# Reading a Nanobody Interface One Mutation at a Time: A Toxin from Trueperella pyogenes

The target is a toxin from Trueperella pyogenes, a bacterium best known as an opportunistic pathogen of livestock. The chain used here may be only one domain of the full protein.

Target sequence: MHHRKAAPVKLAFSPLAKVDLSNIRDHTEEKWGPCQAELYLRELQTSLESLTDFPLRDRLRKELESACRSLTGSQHVIFYRCEDDAVVVVRILQRHMDIDSRLSDS

The binder is a nanobody, a single antibody domain that usually meets its target through three loops, CDR1, CDR2 and CDR3. Its residues are numbered sequentially along the chain shown, not by an antibody scheme.

Starting nanobody: QVQLVESGGGVVQTGDSLMLSCTVSGHTVNDLDAGWFRQTPRKQREFVAAILPPIGLVIYGNSVKGRFTVSRDNAKNMVYLRMNSLKPEDTAVYFCAVAGDGVISLQEAEQYNYWGQGTQVTVSS

The predicted pose of the binder on its target:
Amino acid sequence: MHHRKAAPVKLAFSPLAKVDLSNIRDHTEEKWGPCQAELYLRELQTSLESLTDFPLRDRLRKELESACRSLTGSQHVIFYRCEDDAVVVVRILQRHMDIDSRLSDS
Amino acid sequence: QVQLVESGGGVVQTGDSLMLSCTVSGHTVNDLDAGWFRQTPRKQREFVAAILPPIGLVIYGNSVKGRFTVSRDNAKNMVYLRMNSLKPEDTAVYFCAVAGDGVISLQEAEQYNYWGQGTQVTVSS
């Protein structure tokens, strides 16, 4: 029985999630300029880091794939899978986007 | 072809700080997932830290979190590891590495395709 301590959870990114991050950086810099974009990207970084500490409470996206989970931020939703030794970030999509059709393409 | 050269290693005392540099050539560092690993006489290569370029997300190994920081300089095409509060346990050869394509667990050495030659850091008690 584990003593509430678990092995460190690794954080991994799909190729599409890395493209999503790059697009988010470029768009936020274009829209808000570099200072405001940096503040938002730090917020996003904090959300991503939290996935390894505490992935428990996010909504299950049953209609897409079993075990796909999400963490909702201020502008984007992070979609991820939990695997035995890792959290794999699958996509990072804008909150008002048609998420079901975008995830099925992955 | 990507090439990596580490520098900045040396002999320091417990409690000191040291900054390692990794010069990247053959590709823009802004596009590369870069990591730092270290290897001790125990033979295991240990994950130290990695940076994901689009947003500068840094993942740290548990033994160094809070003491080490990673940064990059896109204009000079370099990645840095600043090591504070050094301990004798930090003595190792430190390697800079760049990850390959695909889904990447940044903490796994086998995910990295390009490696530098390493730089020795020795922390005296």

How does this starting design sit on the toxin? The modelling does not settle on one dependable placement, so no contact can be assigned to it with confidence. It serves as the first baseline. Each mutant below carries one new mutation on top of the current baseline, and replaces that baseline only if it is predicted to bind better. Structures and binding effects alike are computed here, not measured at the bench.

## 1. L106V

Leu106 lies in CDR3 of the binder. In the baseline its surroundings are unresolved, so no target partner can be named. The mutation to valine keeps the side chain nonpolar but makes it smaller. True or false: the L106V mutant is predicted to bind the target less tightly than the baseline does.

True; weaker binding is predicted, and the baseline keeps Leu106. Val106 has no dependable placement either, so the contacts cannot explain the result. Lost nonpolar bulk is a possible reason, but only a guess.

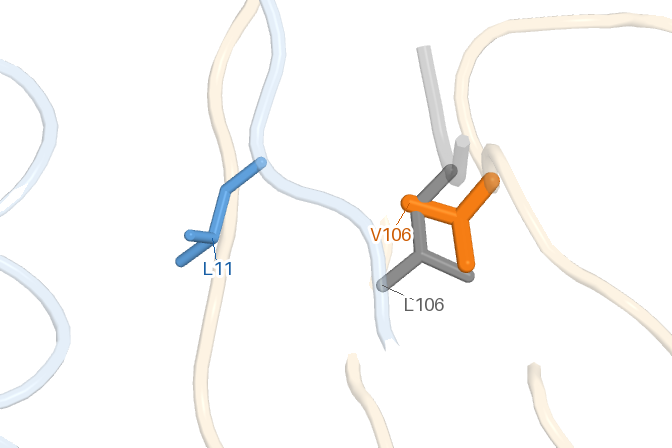
L106V in close-up near the target's Leu11, with the old side chain in gray, the new one in orange and the target's residue in blue. In every panel, a dashed line is a polar contact in that particular model; the text follows the consensus of the predictions, so the two can differ.

## 2. S105T

Ser105 is the CDR3 neighbor just before Leu106, and it too has no reliable contacts in the baseline. Threonine keeps serine's hydroxyl and adds a methyl group. Does S105T undermine what the baseline is predicted to do well against the target?

No, it builds on it: tighter binding is predicted, and Thr105 is carried forward. The model now places Thr105 against the target's Lys10 and Ala12. The added methyl probably offers these residues a little more nonpolar surface, though with no settled starting pose the comparison is one-sided.

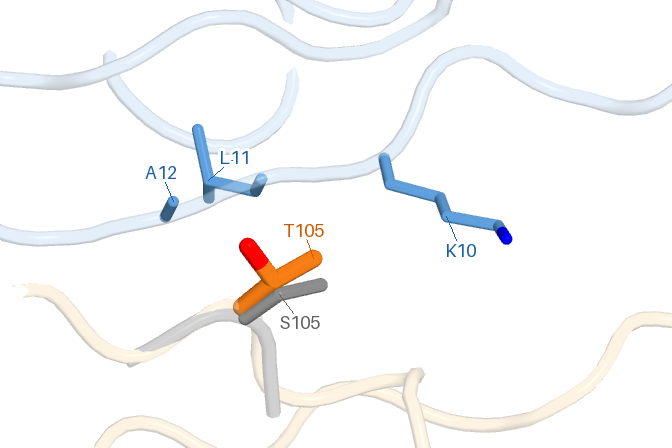
S105T in close-up, with the target's Lys10, Leu11 and Ala12.

## 3. I55V

With Thr105 in place, the baseline's interface can be read. Ile55, in CDR2, rests against the target's Leu21 and Leu41. Valine is slightly smaller and just as nonpolar. Would one anticipate the I55V mutant to bind the target less well than the baseline?

No; comparable binding is predicted, and Ile55 stays. Val55 still touches Leu21 and Leu41 and also reaches the target's Arg25. Elsewhere, the binder's Arg72 no longer sits close to Arg25, a pairing of like charges. The two side chains are so similar that a near-even result is unsurprising.

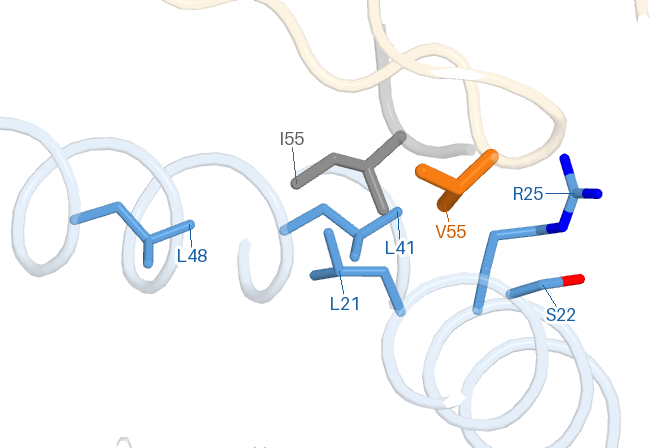
I55V in close-up, with the target's Leu21, Ser22, Arg25, Leu41 and Leu48.

## 4. L57T

Leu57, also in CDR2, lies against the target's Phe13 and Gln45. Threonine is smaller and more polar. Quick sanity check on the predicted effect of L57T: gain, loss, or wash?

Loss. Binding is predicted to weaken, and Leu57 stays. The model no longer gives this position a trustworthy placement, so no replacement contacts can be listed. Threonine's weaker nonpolar character is the likely problem, since it has less to offer a residue like Phe13.

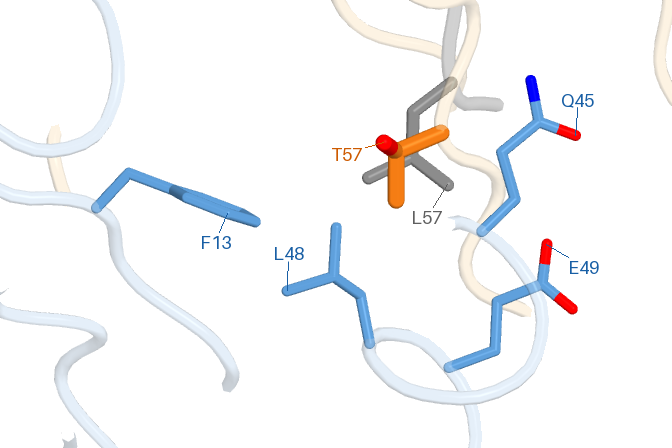
L57T in close-up, with the target's Phe13, Gln45, Leu48 and Glu49.

## 5. D33E

Asp33, in CDR1, forms a salt bridge with the target's Lys18. Glutamate carries the same negative charge on a side chain one carbon longer. Thinking about D33E for the binder: is it worth it?

Not for binding; no real change is predicted, and Asp33 stays. Glu33 keeps the salt bridge with Lys18. The backbone of the binder's Gly102 gains a hydrogen bond to that same lysine, and the like-charge approach of Arg72 to Arg25 disappears. The retained charge probably matters more here than the extra length.

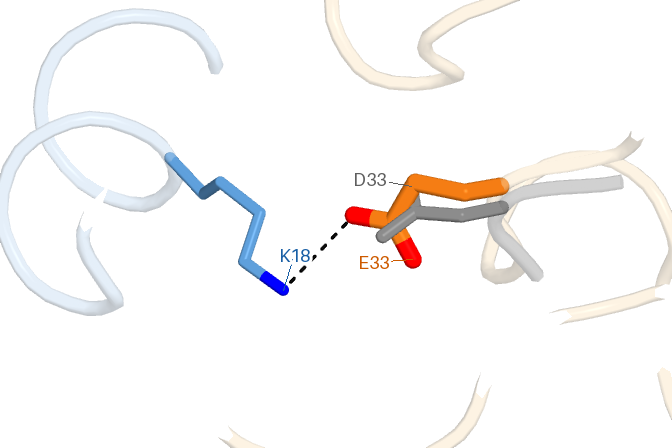
D33E in close-up, with the target's Lys18.

## 6. I104P

Ile104, in CDR3, is joined to the target's Phe13 by a hydrogen bond running from backbone to backbone. Proline is nonpolar too, but its side chain closes back onto its own backbone. True or false: the I104P mutant is predicted to bind less tightly than the baseline.

True; it is predicted to bind less tightly, and Ile104 stays. Pro104 has no settled placement, and the link to Phe13 is no longer seen with any confidence. Proline lacks the backbone N–H that other residues have and is unusually rigid, so it plausibly disturbs this stretch of the loop.

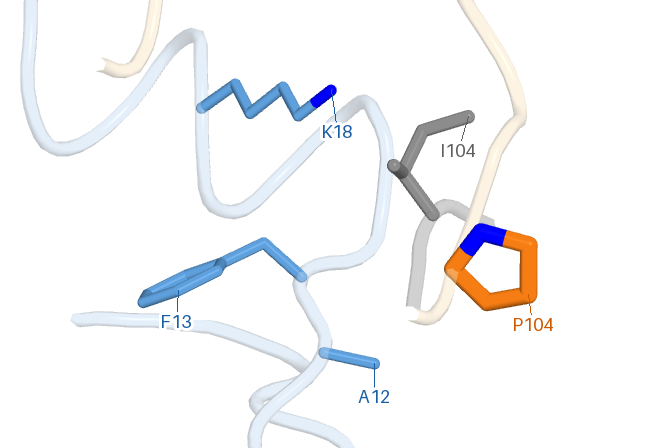
I104P in close-up, with the target's Ala12, Phe13 and Lys18.

## 7. L52M

Leu52, in CDR2, packs against the target's Phe13 and the side chain of its Lys18. Methionine is similar in size, nonpolar and more flexible. Does L52M undermine the baseline's predicted hold on the target?

No, it keeps pace: predicted binding is about equal, and Leu52 stays. Met52 touches the same two residues, Phe13 and Lys18, while Arg72 again drops its close approach to the target's Arg25. One nonpolar side chain seems to stand in for another of similar bulk.

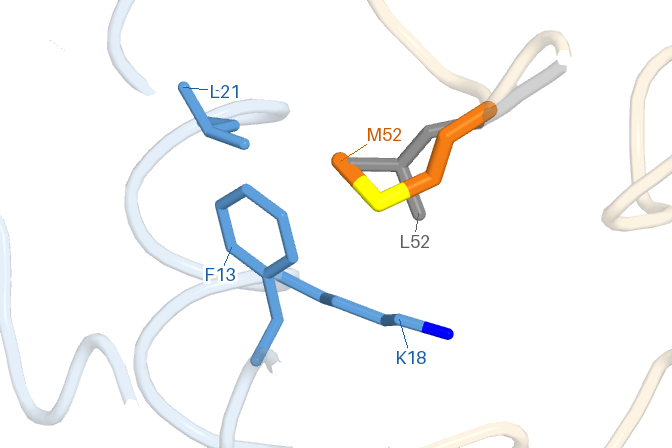
L52M in close-up, with the target's Phe13, Lys18 and Leu21.

## 8. L57H

Back to Leu57, which still lies against the target's Phe13 and Gln45. Histidine is larger than threonine and aromatic, but far more polar than leucine. Would one anticipate the L57H mutant to bind the target less well than the baseline?

Yes, weaker binding is predicted, and Leu57 stays. As with threonine, the position loses its dependable placement. Histidine brings bulk where threonine does not, so size alone does not account for both results; lost nonpolar character is the simpler inference.

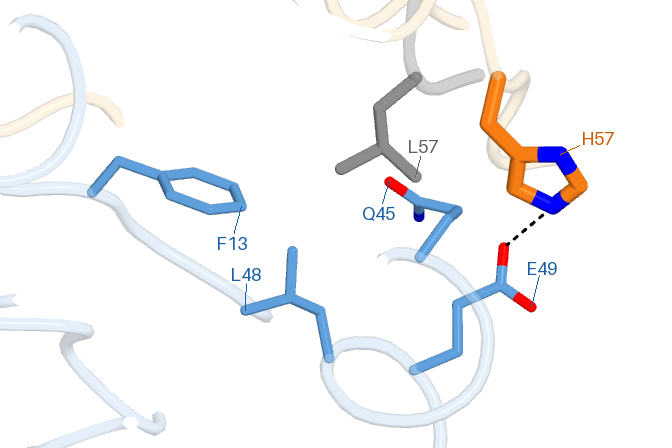
L57H in close-up, with the target's Phe13, Gln45, Leu48 and Glu49.

## 9. E108A

Glu108, in CDR3, packs along the target's Lys10 and forms a salt bridge with it, but also sits near the target's Asp85, which has the same negative charge. Alanine removes the charge and most of the side chain. Quick sanity check on the predicted effect of E108A: gain, loss, or wash?

Wash. Predicted binding is about the same, and Glu108 stays. Ala108 makes no lasting contact with the target. The attraction to Lys10 may be partly offset by repulsion from Asp85, so that removing both costs little.

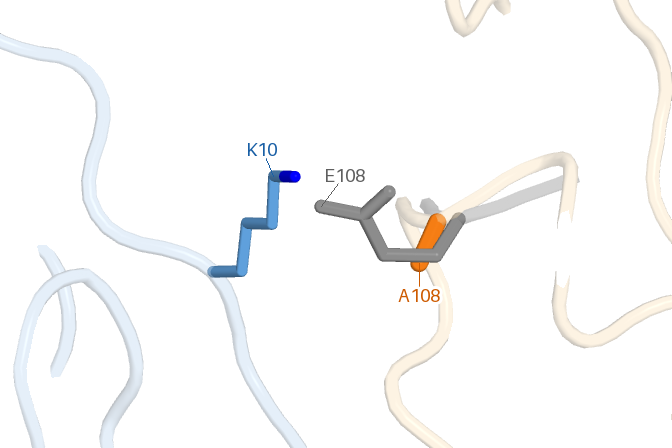
E108A in close-up, with the target's Lys10.

## 10. Q107N

Next door, Gln107 packs on the target's Lys10, and its side chain hydrogen-bonds to the backbone of the target's Leu11. Asparagine has the same amide group on a side chain one carbon shorter. Thinking about Q107N: is it worth it?

Probably not; binding is predicted to fall, and Gln107 stays. Asn107 has no reliable placement, so neither old contact can be counted on. The shorter side chain probably cannot offer the amide at the same reach.

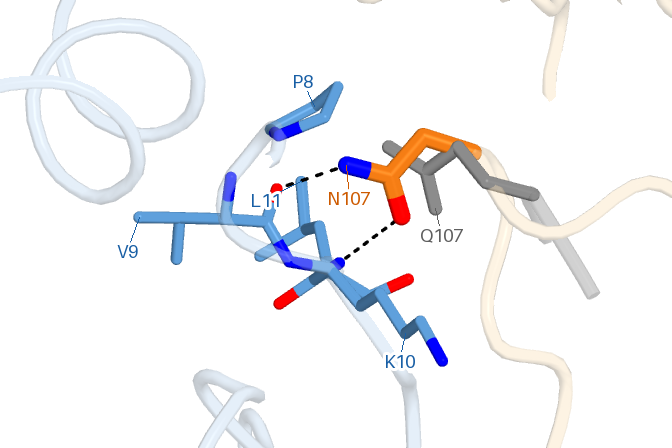
Q107N in close-up, with the target's Pro8, Val9, Lys10 and Leu11.

## 11. V103E

Val103, toward the start of CDR3, packs on the target's Ser14. Glutamate is longer and swaps a nonpolar side chain for a negatively charged one. True or false: the V103E mutant is predicted to bind the target less tightly than the baseline does.

False; it is predicted to bind more tightly, and Glu103 joins Thr105 in the new baseline. Glu103 still packs on Ser14, and the backbone of neighboring Gly102 now hydrogen-bonds to the target's Lys18. A charged side chain may suit this polar spot better than valine, though the contacts do not show which change matters most.

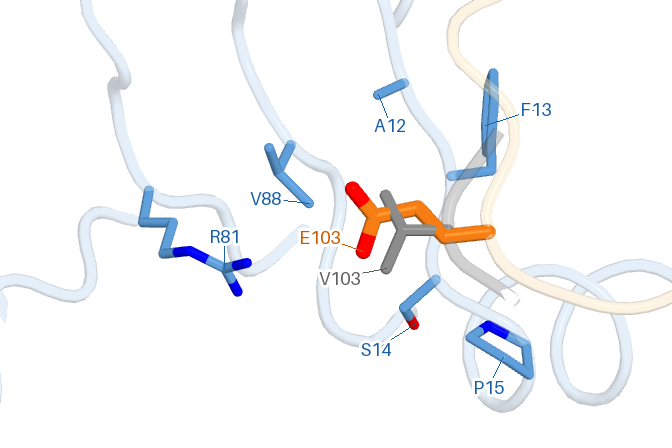
V103E in close-up, with the target's Ala12, Phe13, Ser14, Pro15, Arg81 and Val88.

## 12. Q107E

Gln107 still packs on the target's Lys10, and its side chain still bonds to the backbone of Leu11. Glutamate matches glutamine closely in size but replaces the neutral amide with a negative charge. Does Q107E undermine what the baseline is predicted to do well?

Yes, it undermines it: weaker binding is predicted, and Gln107 stays. Glu107 keeps its packing on Lys10 but loses the hydrogen bond to Leu11. A negative charge beside a lysine might sound helpful, yet it does not appear to make up for the missing amide.

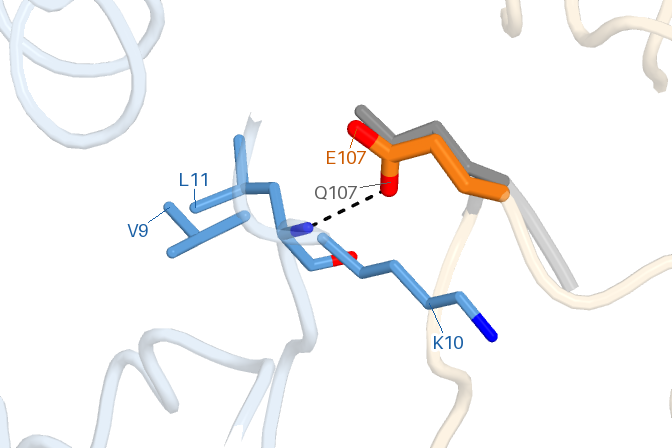
Q107E in close-up, with the target's Val9, Lys10 and Leu11.

## 13. I55S

Ile55 now packs on the target's Leu21 alone. Serine is much smaller than isoleucine and polar, a bigger departure than valine. Would one anticipate the I55S mutant to bind the target less well than the baseline?

No; better binding is predicted, and Ser55 is carried forward. Ser55 still touches Leu21, and its backbone hydrogen-bonds to the target's Arg25. Around it, the binder's Pro53 packs on Lys18, Ile59 on Phe13 and Glu103 on Val88. In exchange, Ile104 gives up its backbone bond to Phe13, and Thr105 its contact with Ala12. A small, polar residue may let the loop sit closer here, but with so many shifts no single contact can claim the gain.

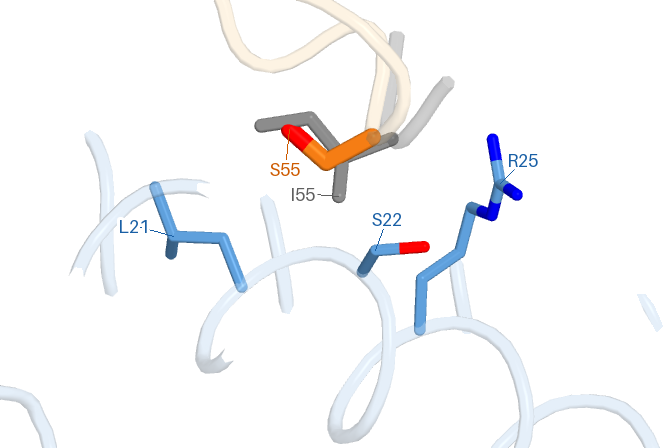
I55S in close-up, with the target's Leu21, Ser22 and Arg25.

## 14. P54G

Pro54, just before Ser55 in CDR2, packs on the target's Ser22. Glycine removes the side chain altogether and frees the backbone. Quick sanity check on the predicted effect of P54G: gain, loss, or wash?

Gain. Tighter binding is predicted, and Gly54 joins the baseline. Gly54 itself only grazes Ser22 and Arg25, but the backbone of Ser55 now hydrogen-bonds to Ser22. The likely reason is that glycine, smaller and more flexible than proline, lets its neighbor settle against the target.

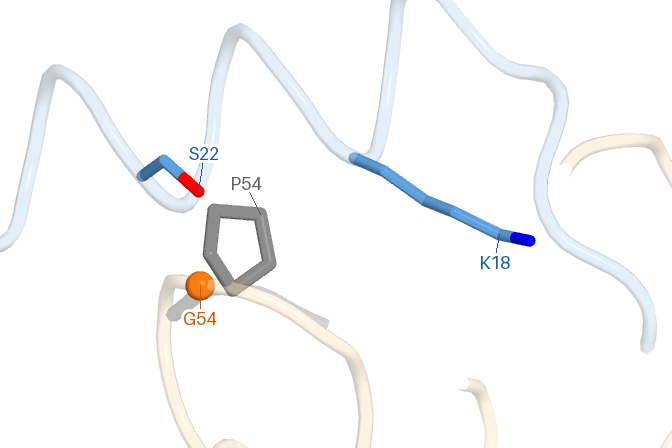
P54G in close-up, with the target's Lys18 and Ser22.

## 15. V58A

Val58, in CDR2, makes only glancing contact with the target's Gln45 and Glu49. Alanine trims it to a single methyl. Thinking about V58A: is it worth it?

Not for binding; no change is predicted, and Val58 stays. Ala58 grazes the same two residues, although neighboring Ile59 loses its packing on Phe13. A side chain that touches so little probably has little to lose by shrinking.

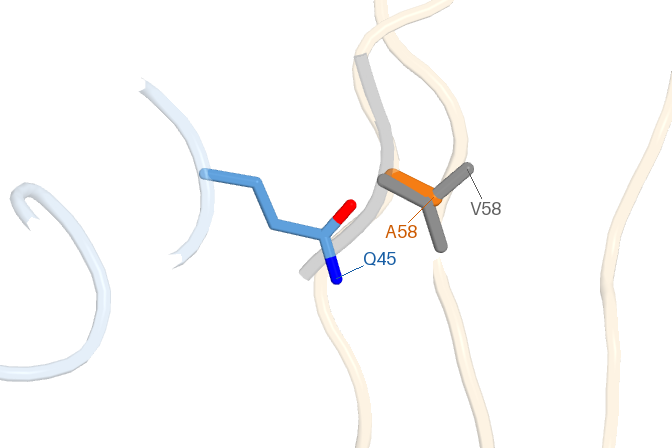
V58A in close-up, with the target's Gln45.

## 16. E108D

Glu108 still packs on the target's Lys10 and holds its salt bridge. Aspartate keeps the negative charge on a shorter side chain. True or false: the E108D mutant is predicted to bind less tightly than the baseline.

False; predicted binding is roughly equal, and Glu108 stays. Asp108 preserves both the packing and the salt bridge with Lys10. Since alanine also comes out even here, the position seems forgiving in general, not just toward another acid.

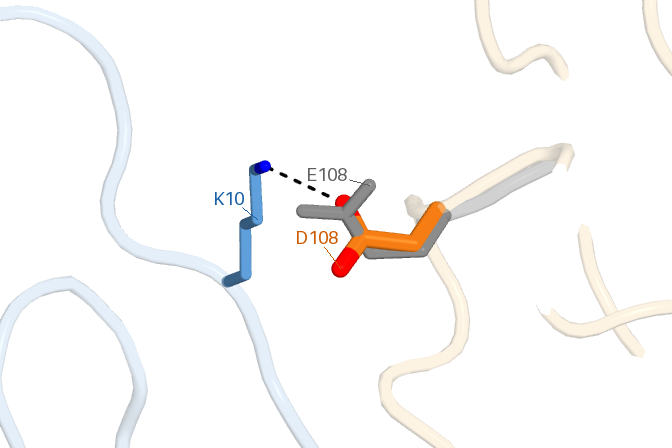
E108D in close-up, with the target's Lys10.

## 17. L57H

The same mutation now meets a different baseline, one carrying Glu103, Ser55 and Gly54. Leu57 here packs on the target's Leu21, Gln45 and Leu48. Does L57H undermine the baseline's predicted binding in this setting?

Yes, it undermines it: weaker binding is predicted, and Leu57 stays. This time His57 is placed clearly. It keeps Gln45 and Leu48 but loses Leu21. The backbone of Val58 gains a hydrogen bond to Gln45, while that of Tyr60 loses one to Glu49. A polar ring is probably a poorer partner than leucine for this largely nonpolar pocket.

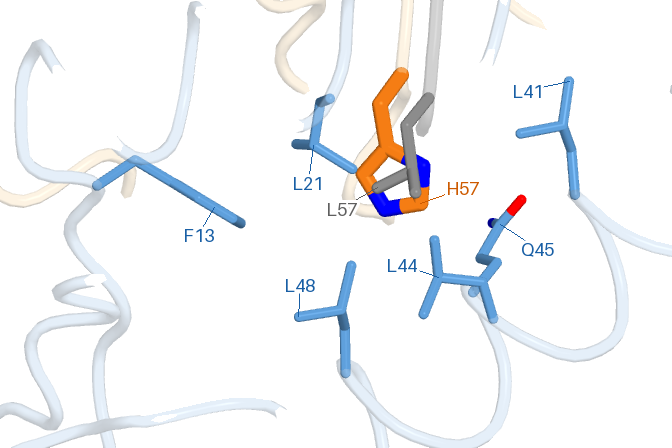
L57H in close-up, with the target's Phe13, Leu21, Leu41, Leu44, Gln45 and Leu48.

## The design that comes out ahead

The best design is the baseline left standing after P54G. It carries S105T, V103E, I55S and P54G, and is predicted to bind far better than the starting nanobody. Its modelled placement is now confident.

Final nanobody: QVQLVESGGGVVQTGDSLMLSCTVSGHTVNDLDAGWFRQTPRKQREFVAAILPGSGLVIYGNSVKGRFTVSRDNAKNMVYLRMNSLKPEDTAVYFCAVAGDGEITLQEAEQYNYWGQGTQVTVSS

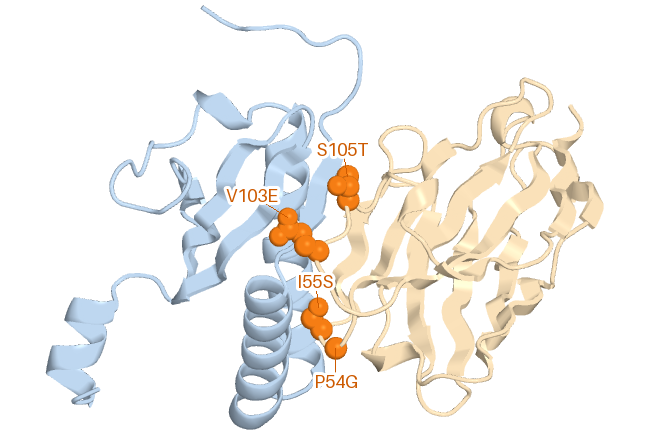
The whole final complex, with the target in pale blue, the binder in pale orange and the side chains that differ from the start as orange spheres.

## What this target wants from a binder

The predicted site combines a strand running from Lys10 to Phe13 with two helices, one presenting Lys18, Leu21, Ser22 and Arg25, the other Gln45, Leu48 and Glu49. The predictions favor a binder that meets its nonpolar patches with nonpolar side chains and its lysines with acids.

In CDR2, position 57 calls for leucine: threonine and histidine are both predicted to weaken binding, histidine in two different baselines. Position 52 accepts leucine or methionine against Phe13. Position 55 favors a small, polar serine over isoleucine, with valine no better than isoleucine, and position 54 favors glycine over proline. In the final model, Ser55's backbone bonds to both Ser22 and Arg25. Position 58 tolerates trimming.

In CDR3, position 107 wants glutamine specifically, since neither a shorter amide nor an acid of similar size is predicted to replace it. Glu103 is favored over valine, and in the final model it forms a salt bridge with the target's Arg81, despite lying near Glu83. Threonine is favored at 105 and leucine over valine at 106, though the reason for the latter remains unclear. Proline is best avoided at 104, even though the backbone bond first seen there is not essential in later designs.

Charge deserves a measured view. An acid at 33 pairs with Lys18, and either aspartate or glutamate serves; removing the charge is untested. At 108 the salt bridge with Lys10 looks dispensable. A visible contact, then, is not proof of a large contribution, and each of these preferences remains a prediction until binding is measured.